# Tuning an antibody Fv against an HPr family phosphocarrier protein

The surface this antibody covers is a stretch of β-strands and an adjoining acidic loop on an HPr family phosphocarrier protein from Massilicoli timonensis. Every structure and binding effect described here is a computed estimate, and none has been measured.

Target sequence: MKKLYHRIKDPLGLHARPAAKLAELARSYACRITIHSEDRSAVATRIVDVIELGIRHGEQICIIVNGEQEETACQALIDFCQKYL

Starting Fv: VH: QVQLVQSGGGVVQPRRSLRLSCAASGFTFSKSSSHWVRQAPGKGLEWVAVIIDVGGPKYYADSVKGRFTVSRDNSKNTLYLQMNSLRAEDTSVYYCARRYYTVRGRGGPTELSDTWGQGTLVTVSS VL: QPVLTQPPSASGSPGQRVTISCSGSSSNLGFSKVNWYQQLPGTAPKLLIYSNDIRASGVPDRFSGSKSGTSASLAISGLQSEDEAVYYCAAWVLSENPSWVFGGGTKLTVL

Modelled complex:
């Protein structure tokens, strides 16, 4: 299991466009990937659930990666967050 | 109206077991994060456990890990705390608490709804 | 283990303003949002403030919260006798073993 933490820099938060890109990235790995905000979470491949977390600019999130490809997926998600979130 | 009604407390000897219940009315436990929080007599609040709505992940305080189990029965709309291998330091009032997040209006901020049960006393003494 | 530190007591006179501090670390208040709870004697805690500074439904605007760095504060203006209670700060800490961390509580006396 791997975890990463990220503070949202996108002025619109984790909205539909980055949520769709995140879901696409998450589908490419044999891992369960979940987005956590406070005591609430969503599966990263489920775009609507991710949007419904209501994550805004300046909020911190934790992404949990669990599976065979967790090392590689975690690094890709770190790079994704820095580039798109 | 939303209520959490607790039952199952009492006096029990060390190393014995007890199951606490927390019945919901006015809503379903699915789609919310459900916590157990305890308070020893004259002391502060201590978090015990949670079952989170997405995929049902369960987390426990280190002090109860391996001894306590949280569960949810959707057919009875009830949250449980199974407490095994009880110790004197487990003596507390136990609260269940439901946290539910909604988005108010289209594009509005996330709003937290926080509901607590009335508490039930568990006394562990020999 | 994450720890949130509050003064054990506070006091004020009716009509005055009182503040209750909550000190944490980079691993809890530096990252997590703070919540504030009021507990009247013999009752369950009641949510006052969440997300650092948002009042829960039905909470009067004389209650306010703030967070800066690793410190948080609850302010009560226009102090009333019914505000006599124990106040807890709390945060959900996302760690390897996530937990809901409470401060030790501050007993507020209205003189």
């Amino acid at each position: 299991m791997k975890k990463l933490y990220h503070r949202i820099k996108d002025p619109l938060g984790l909205h539909a466009r980055p949520a769709a890109k995140l879901a696409e990235l998450a589908r490419s790995y044999a891992c369960r990937i979940t987005i956590h905000s406070e005591d609430r979470s969503a599966v990263a491949t489920r775009i609507v659930d991710v949007i419904e977390l209501g994550i805004r600019h300046g909020e911190q999130i934790c992404i949990i990666v669990n599976g065979e490809q967790e090392e590689t997926a975690c690094q890709a998600l770190i790079d994704f967050c820095q580039k798109y979130l | 109206q939303v209520q959490l009604v607790q039952s199952g407390g009492g006096v029990v000897q060390p190393r014995r077991s007890l199951r606490l219940s927390c019945a919901a009315s006015g809503f379903t436990f699915s789609k919310s994060s459900s916590h157990w929080v305890r308070q020893a007599p004259g002391k502060g609040l201590e978090w015990v456990a949670v079952i989170i709505d997405v995929g049902g992940p369960k987390y426990y305080a280190d002090s109860v890990k391996g001894r306590f189990t949280v569960s949810r029965d959707n057919s009875k709309n009830t949250l449980y705390l199974q407490m095994n291998s009880l110790r004197a330091e487990d003596t507390s009032v136990y609260y269940c608490a439901r946290r539910y997040y909604t988005v108010r209006g289209r594009g509005g901020p996330t709003e937290l709804s926080d509901t607590w049960g009335q508490g039930t006393l568990v006394t562990v003494s020999s | 283990q994450p720890v949130l530190t509050q003064p054990p007591s506070a006091s004020g006179s009716p009509g005055q303003r009182v503040t209750i501090s909550c000190s944490g670390s980079s691993s809890n208040l530096g990252f997590s949002k703070v919540n504030w709870y009021q507990q009247l004697p013999g009752t369950a805690p009641k949510l006052l403030i969440y997300s650092n500074d948002i009042r829960a439904s039905g909470v009067p605007d004389r209650f306010s919260g703030s967070k800066s760095g690793t410190s948080a504060s609850l302010a009560i203006s226009g102090l009333q006798s019914e505000d006599e209670a124990v106040y807890y700060c709390a945060a959900w800490v996302l760690s390897e073993n996530p937990s809901w961390v409470f401060g030790g509580g501050t007993k507020l006396t209205v003189l």

Residues are numbered sequentially along each chain, without an antibody numbering scheme. At the start, VH S33, H35, I52, R99 and Y101 surround target D39, while VL W92 holds target E38. Other VL residues reach target K3, Y5, H36, E59, Q60 and C62 on the strands.

Each trial makes one change to the reference, meaning the best design so far.

## Trial 1: VL L94P

VL L94, in CDR-L3, packs against target H36 and C62, and its backbone hydrogen-bonds to target Y5. Binding-wise, the L94P variant is predicted to be essentially unchanged, so the reference stays. Proline keeps only the C62 contact, which suggests that the others matter little in this pose.

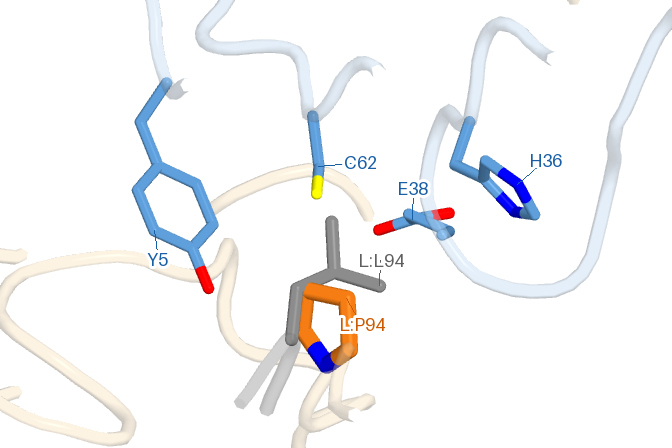
VL L94P beside target Y5, H36, E38 and C62, with the old side chain gray, the new one orange and target residues blue. In every panel, a dashed line is a polar contact in that particular model; the text goes by what most predictions agree on, which may be fewer bonds.

## Trial 2: VL L94R

The same leucine, lying against target H36 and C62, now becomes a long, positively charged arginine. The predicted consequence is preserved binding, and the reference stays. Arginine only grazes target Y5, H36, E38, C62 and I64, forming no salt bridge with E38.

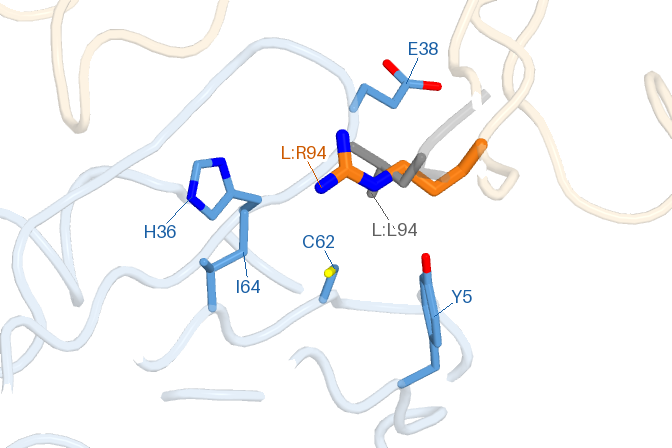
VL L94R with target Y5, H36, E38, C62 and I64.

## Trial 3: VH T110D

VH T110, in CDR-H3, makes only glancing contact with target R40, L53 and G54. What T110D does in the model is leave binding about as it was, so threonine stays. Aspartate forms salt bridges with target R40 and R56. Exposed charge pairs often gain little, because the partners must shed water to meet, and that may apply here.

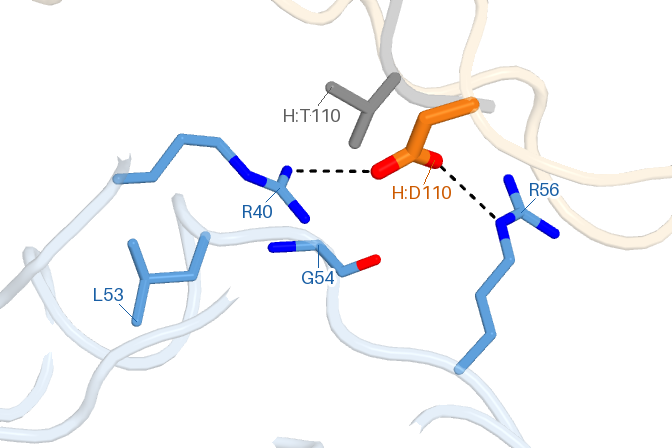
VH T110D with target R40, L53, G54 and R56.

## Trial 4: VL F31W

VL F31, in CDR-L1, rests against target Q60. Predicted binding after F31W is on par with that of the reference, and the change is set aside. Tryptophan rests on the same glutamine, so its larger ring seems to add nothing useful.

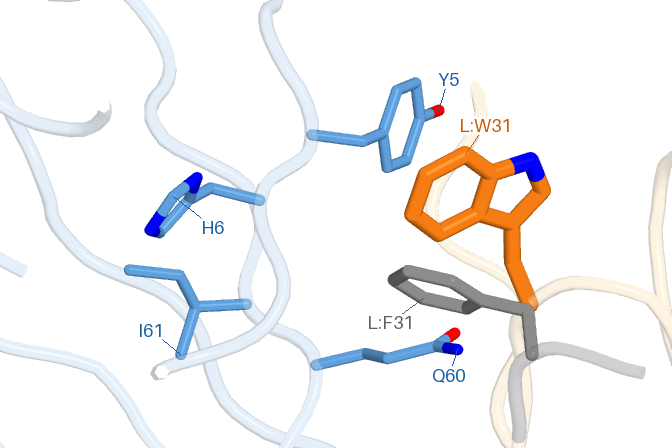
VL F31W with target Y5, H6, Q60 and I61.

## Trial 5: VL F31Y

This change adds a hydroxyl to the VL ring that lies on target Q60. Modelled binding of the target deteriorates after F31Y, and phenylalanine stays. The variant has no reliable pose, leaving the cause uncertain. Size alone is a poor explanation, since tryptophan has just been tolerated.

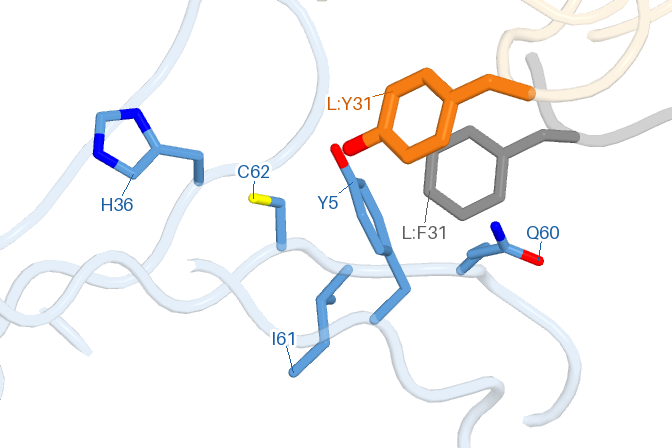
VL F31Y with target Y5, H36, Q60, I61 and C62.

## Trial 6: VL L94S

Small, polar serine replaces the VL leucine that contacts target Y5, H36 and C62. In binding terms, the L94S variant is predicted to be about unchanged, and the reference stays. Serine merely brushes target Y5 and Q60. With proline, arginine and serine all tolerated, the starting pose appears to depend little on this side chain.

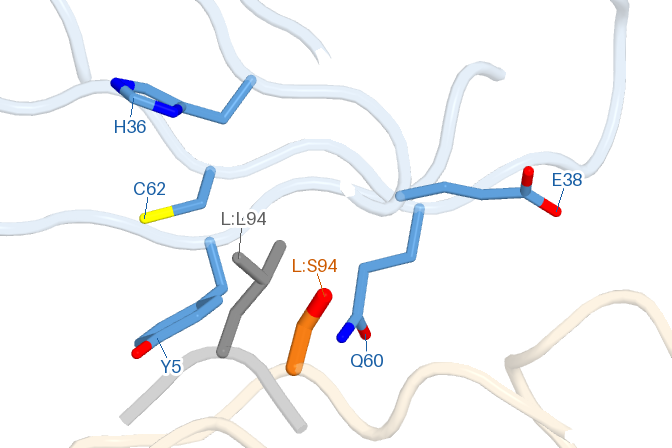
VL L94S with target Y5, H36, E38, Q60 and C62.

## Trial 7: VH S33R

VH S33, in CDR-H1, hydrogen-bonds to the backbone of target D39. The computed consequence of S33R is weakened binding, so serine stays. The model cannot place this variant with confidence. A positive charge near aspartate looks attractive, but VH R99 already supplies one, and the crowded site probably lacks room for another arginine.

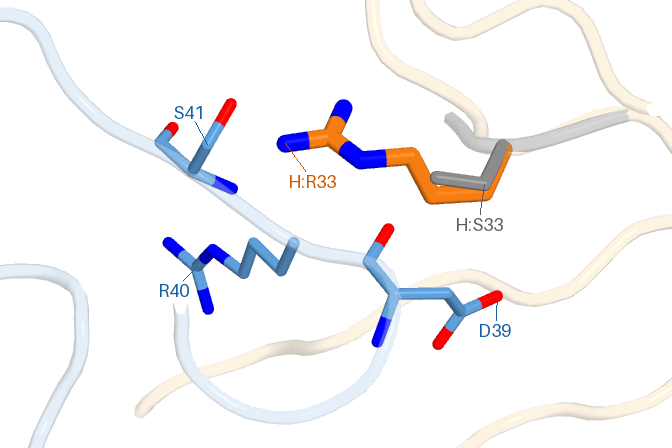
VH S33R in superposed models, with target D39, R40 and S41.

## Trial 8: VL S95Q

VL S95, in CDR-L3, uses its backbone to hydrogen-bond to target K3. What S95Q is expected to do is leave binding much as it was, and the reference stays. Glutamine keeps that bond, as one might expect of a main-chain contact, and its longer side chain finds no new partner.

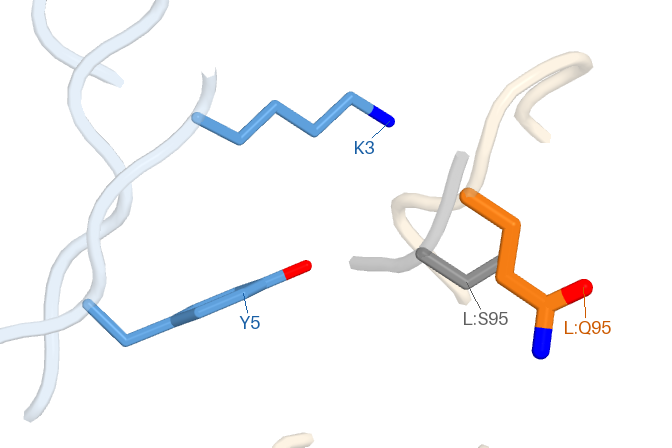
VL S95Q with target K3 and Y5.

## Trial 9: VL K33R

VL K33, in CDR-L1, packs against target E38 and E59 and forms a salt bridge with E59. Predicted binding after K33R is far better than that of the reference, and this variant becomes the new reference.

Arginine keeps those contacts and adds a hydrogen bond to the backbone of target G54, plus one from its own backbone to target E38. It also packs against target R56, despite their like charges. Elsewhere, VH R106 meets target V48, and the VL L94 backbone bonds to target Q60. The broad guanidinium group offers more hydrogen-bond donors than lysine's tip, and it probably helps seat the whole interface.

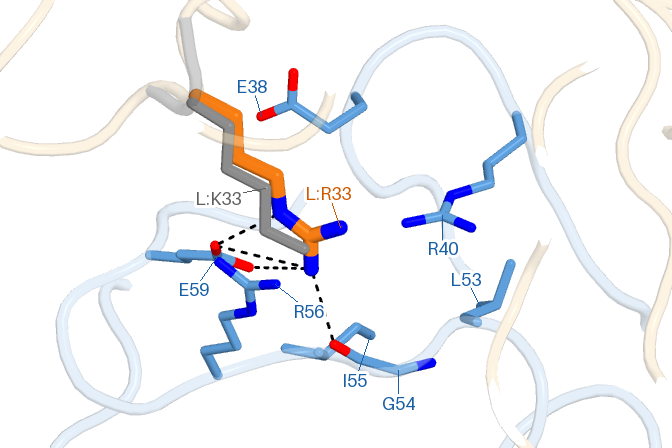
VL K33R in superposed models, with target E38, G54, R56 and E59.

## Trial 10: VH I52D

VH I52, in CDR-H2, packs against target D39. Modelled binding of the target deteriorates sharply after I52D, so isoleucine stays. No dependable pose emerges. The change removes a nonpolar surface and would put one carboxylate beside another, so lost packing and repulsion are both plausible causes.

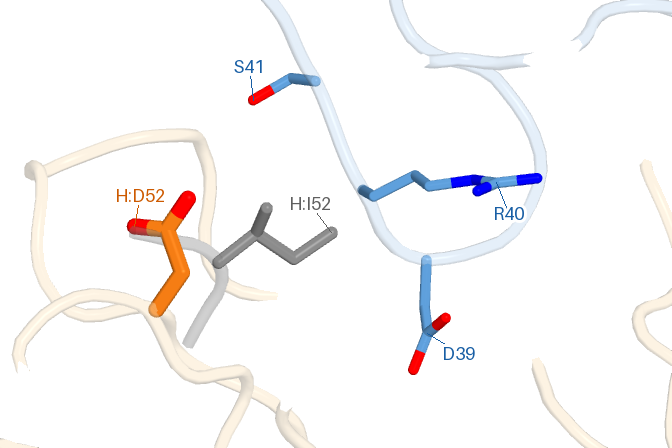
VH I52D in superposed models, with target D39, R40 and S41.

## Trial 11: VL L94P

With VL R33 in place, VL L94 packs against target I61 and C62, and its backbone bonds to target Q60. Binding-wise, the L94P variant is now predicted to be severely impaired, and leucine stays.

Proline hardly reaches Q60, and neighboring VL W92 loses its hydrogen bond to the target E38 backbone. Proline is rigid and has no backbone NH. The starting pose tolerates this, but the present one apparently relies more on how CDR-L3 meets the strand.

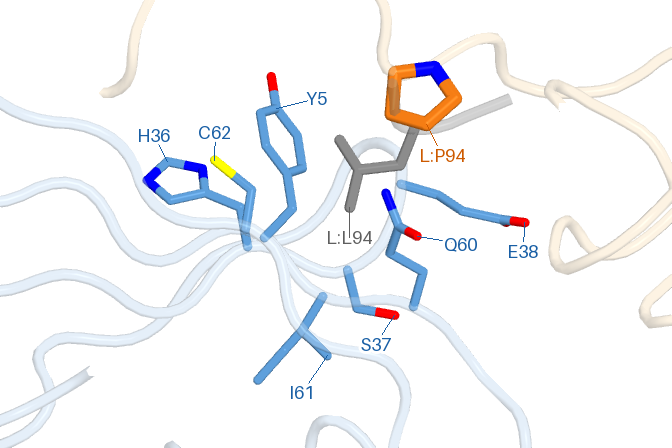
VL L94P with target E38, Q60, I61 and C62.

## Trial 12: VL S95D

In the current reference, the VL S95 backbone hydrogen-bonds to target Y5. The predicted consequence of S95D is strengthened binding, and the variant, carrying VL R33 and D95, becomes the reference.

Aspartate keeps the bond to Y5. VH R99 gains packing against target D39 and VL L94 against target H36, while VH R106 leaves target V48. The acid may suit a strand bearing target K3 and R7, but it forms no salt bridge, so its own contacts do not explain the gain.

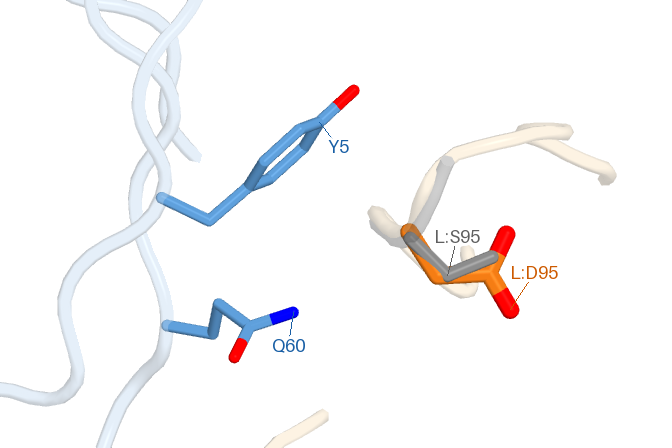
VL S95D with target Y5 and Q60.

## Trial 13: VH I52D

VH I52 now packs against both target D39 and R40, the latter a possible partner for an acid. What I52D does in the model is greatly reduce binding, so the reference stays. The Fv adopts a different pose, with the aspartate only skimming target S41. As in trial 10, the position seems to need uncharged packing beside D39.

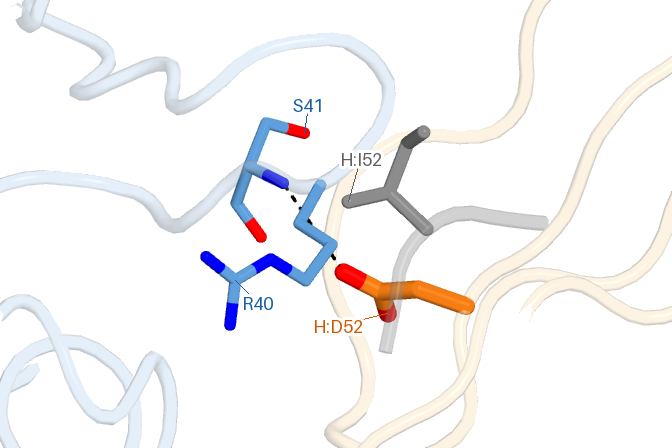
VH I52D in superposed models, with target R40 and S41.

## Trial 14: VH Y59R

VH Y59, in CDR-H2, lies at the rim, in faint contact with target K3 and I64. Predicted binding after Y59R is worse than that of the reference, so tyrosine stays. Arginine brings a positive charge close to target K3. Repulsion is the likely cost, and a new salt bridge between VH K31 and target E52 does not make up for it.

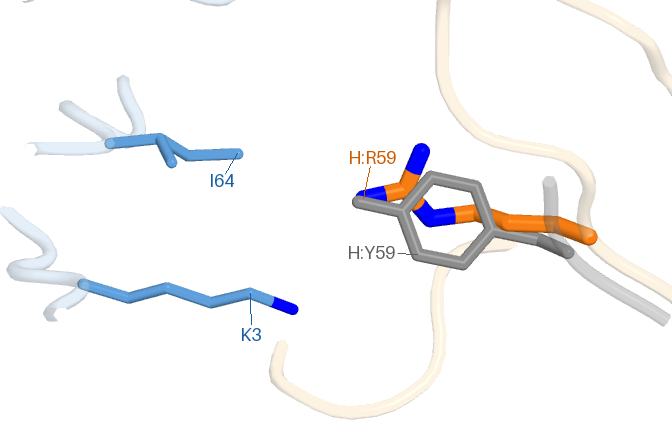
VH Y59R with target K3 and I64.

## Trial 15: VL F31W

VL F31 now lies against target R7 as well as Q60. Computed binding of the target deteriorates greatly after F31W, and phenylalanine stays. Tryptophan touches the same residues, so the contacts do not account for the loss. This pose may accommodate a bulky ring less easily than the one in trial 4.

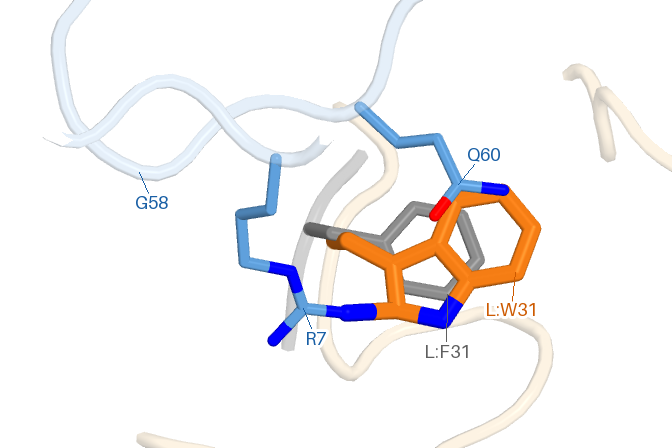
VL F31W with target R7, G58 and Q60.

## Trial 16: VH V103L

VH V103, in CDR-H3, packs against target E52 on a helix. As for binding, the V103L variant is predicted to be about unchanged, so valine stays. Leucine makes the same contact, and its extra carbon presumably buries little more surface.

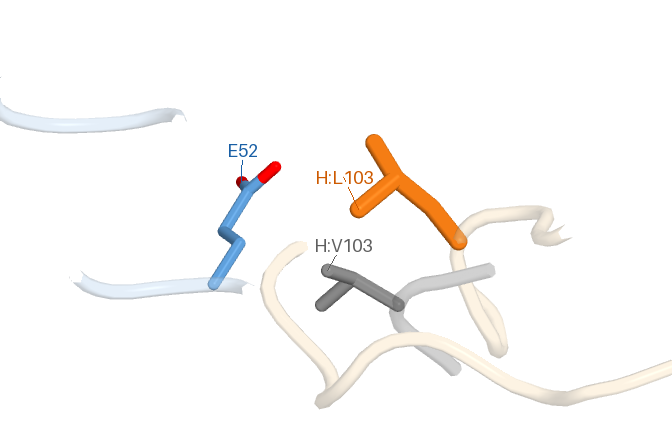
VH V103L with target E52.

## The resulting design

The best design carries VL K33R and VL S95D. It is predicted to bind far better than the starting Fv, although confidence in its modelled interface is only moderate.

Final Fv: VH: QVQLVQSGGGVVQPRRSLRLSCAASGFTFSKSSSHWVRQAPGKGLEWVAVIIDVGGPKYYADSVKGRFTVSRDNSKNTLYLQMNSLRAEDTSVYYCARRYYTVRGRGGPTELSDTWGQGTLVTVSS VL: QPVLTQPPSASGSPGQRVTISCSGSSSNLGFSRVNWYQQLPGTAPKLLIYSNDIRASGVPDRFSGSKSGTSASLAISGLQSEDEAVYYCAAWVLDENPSWVFGGGTKLTVL

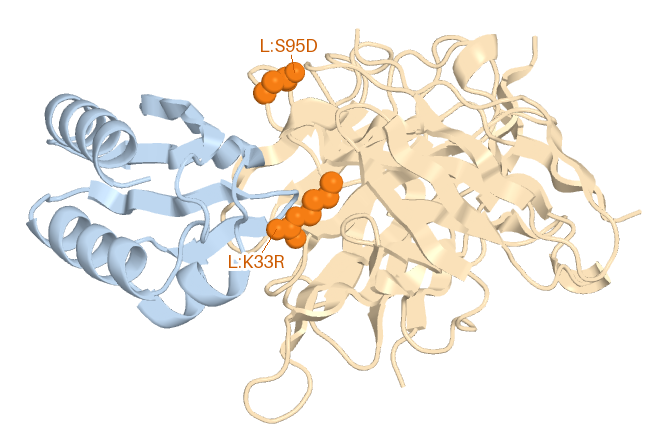
The whole final complex, with the target pale blue, the binder pale orange and the side chains that differ from the start as orange spheres.

## What the predictions favor

The interface centers on target E38 and D39. Around D39, the predictions favor keeping small, polar VH S33 and nonpolar VH I52. VH H35, R99 and Y101 supply hydrogen bonds and positive charge there, and VL W92 holds E38, though none of these is varied. The largest predicted gain comes from arginine at VL 33, which links target E38, G54, R56 and E59.

Along the strands, the models prefer phenylalanine at VL 31 against target R7 and Q60, leucine at VL 94 against target H36, I61 and C62, and aspartate at VL 95 beside target Y5. Extra salt bridges from VH 110 and extra bulk at VH 103 bring no clear predicted benefit.

The predictions argue against an acid at VH 52, arginine at VH 33 or 59, and tyrosine at VL 31. They also disfavor proline at VL 94 and tryptophan at VL 31 in designs carrying VL R33. Both look harmless in the starting Fv, so a tolerated change needs testing again whenever the reference moves on.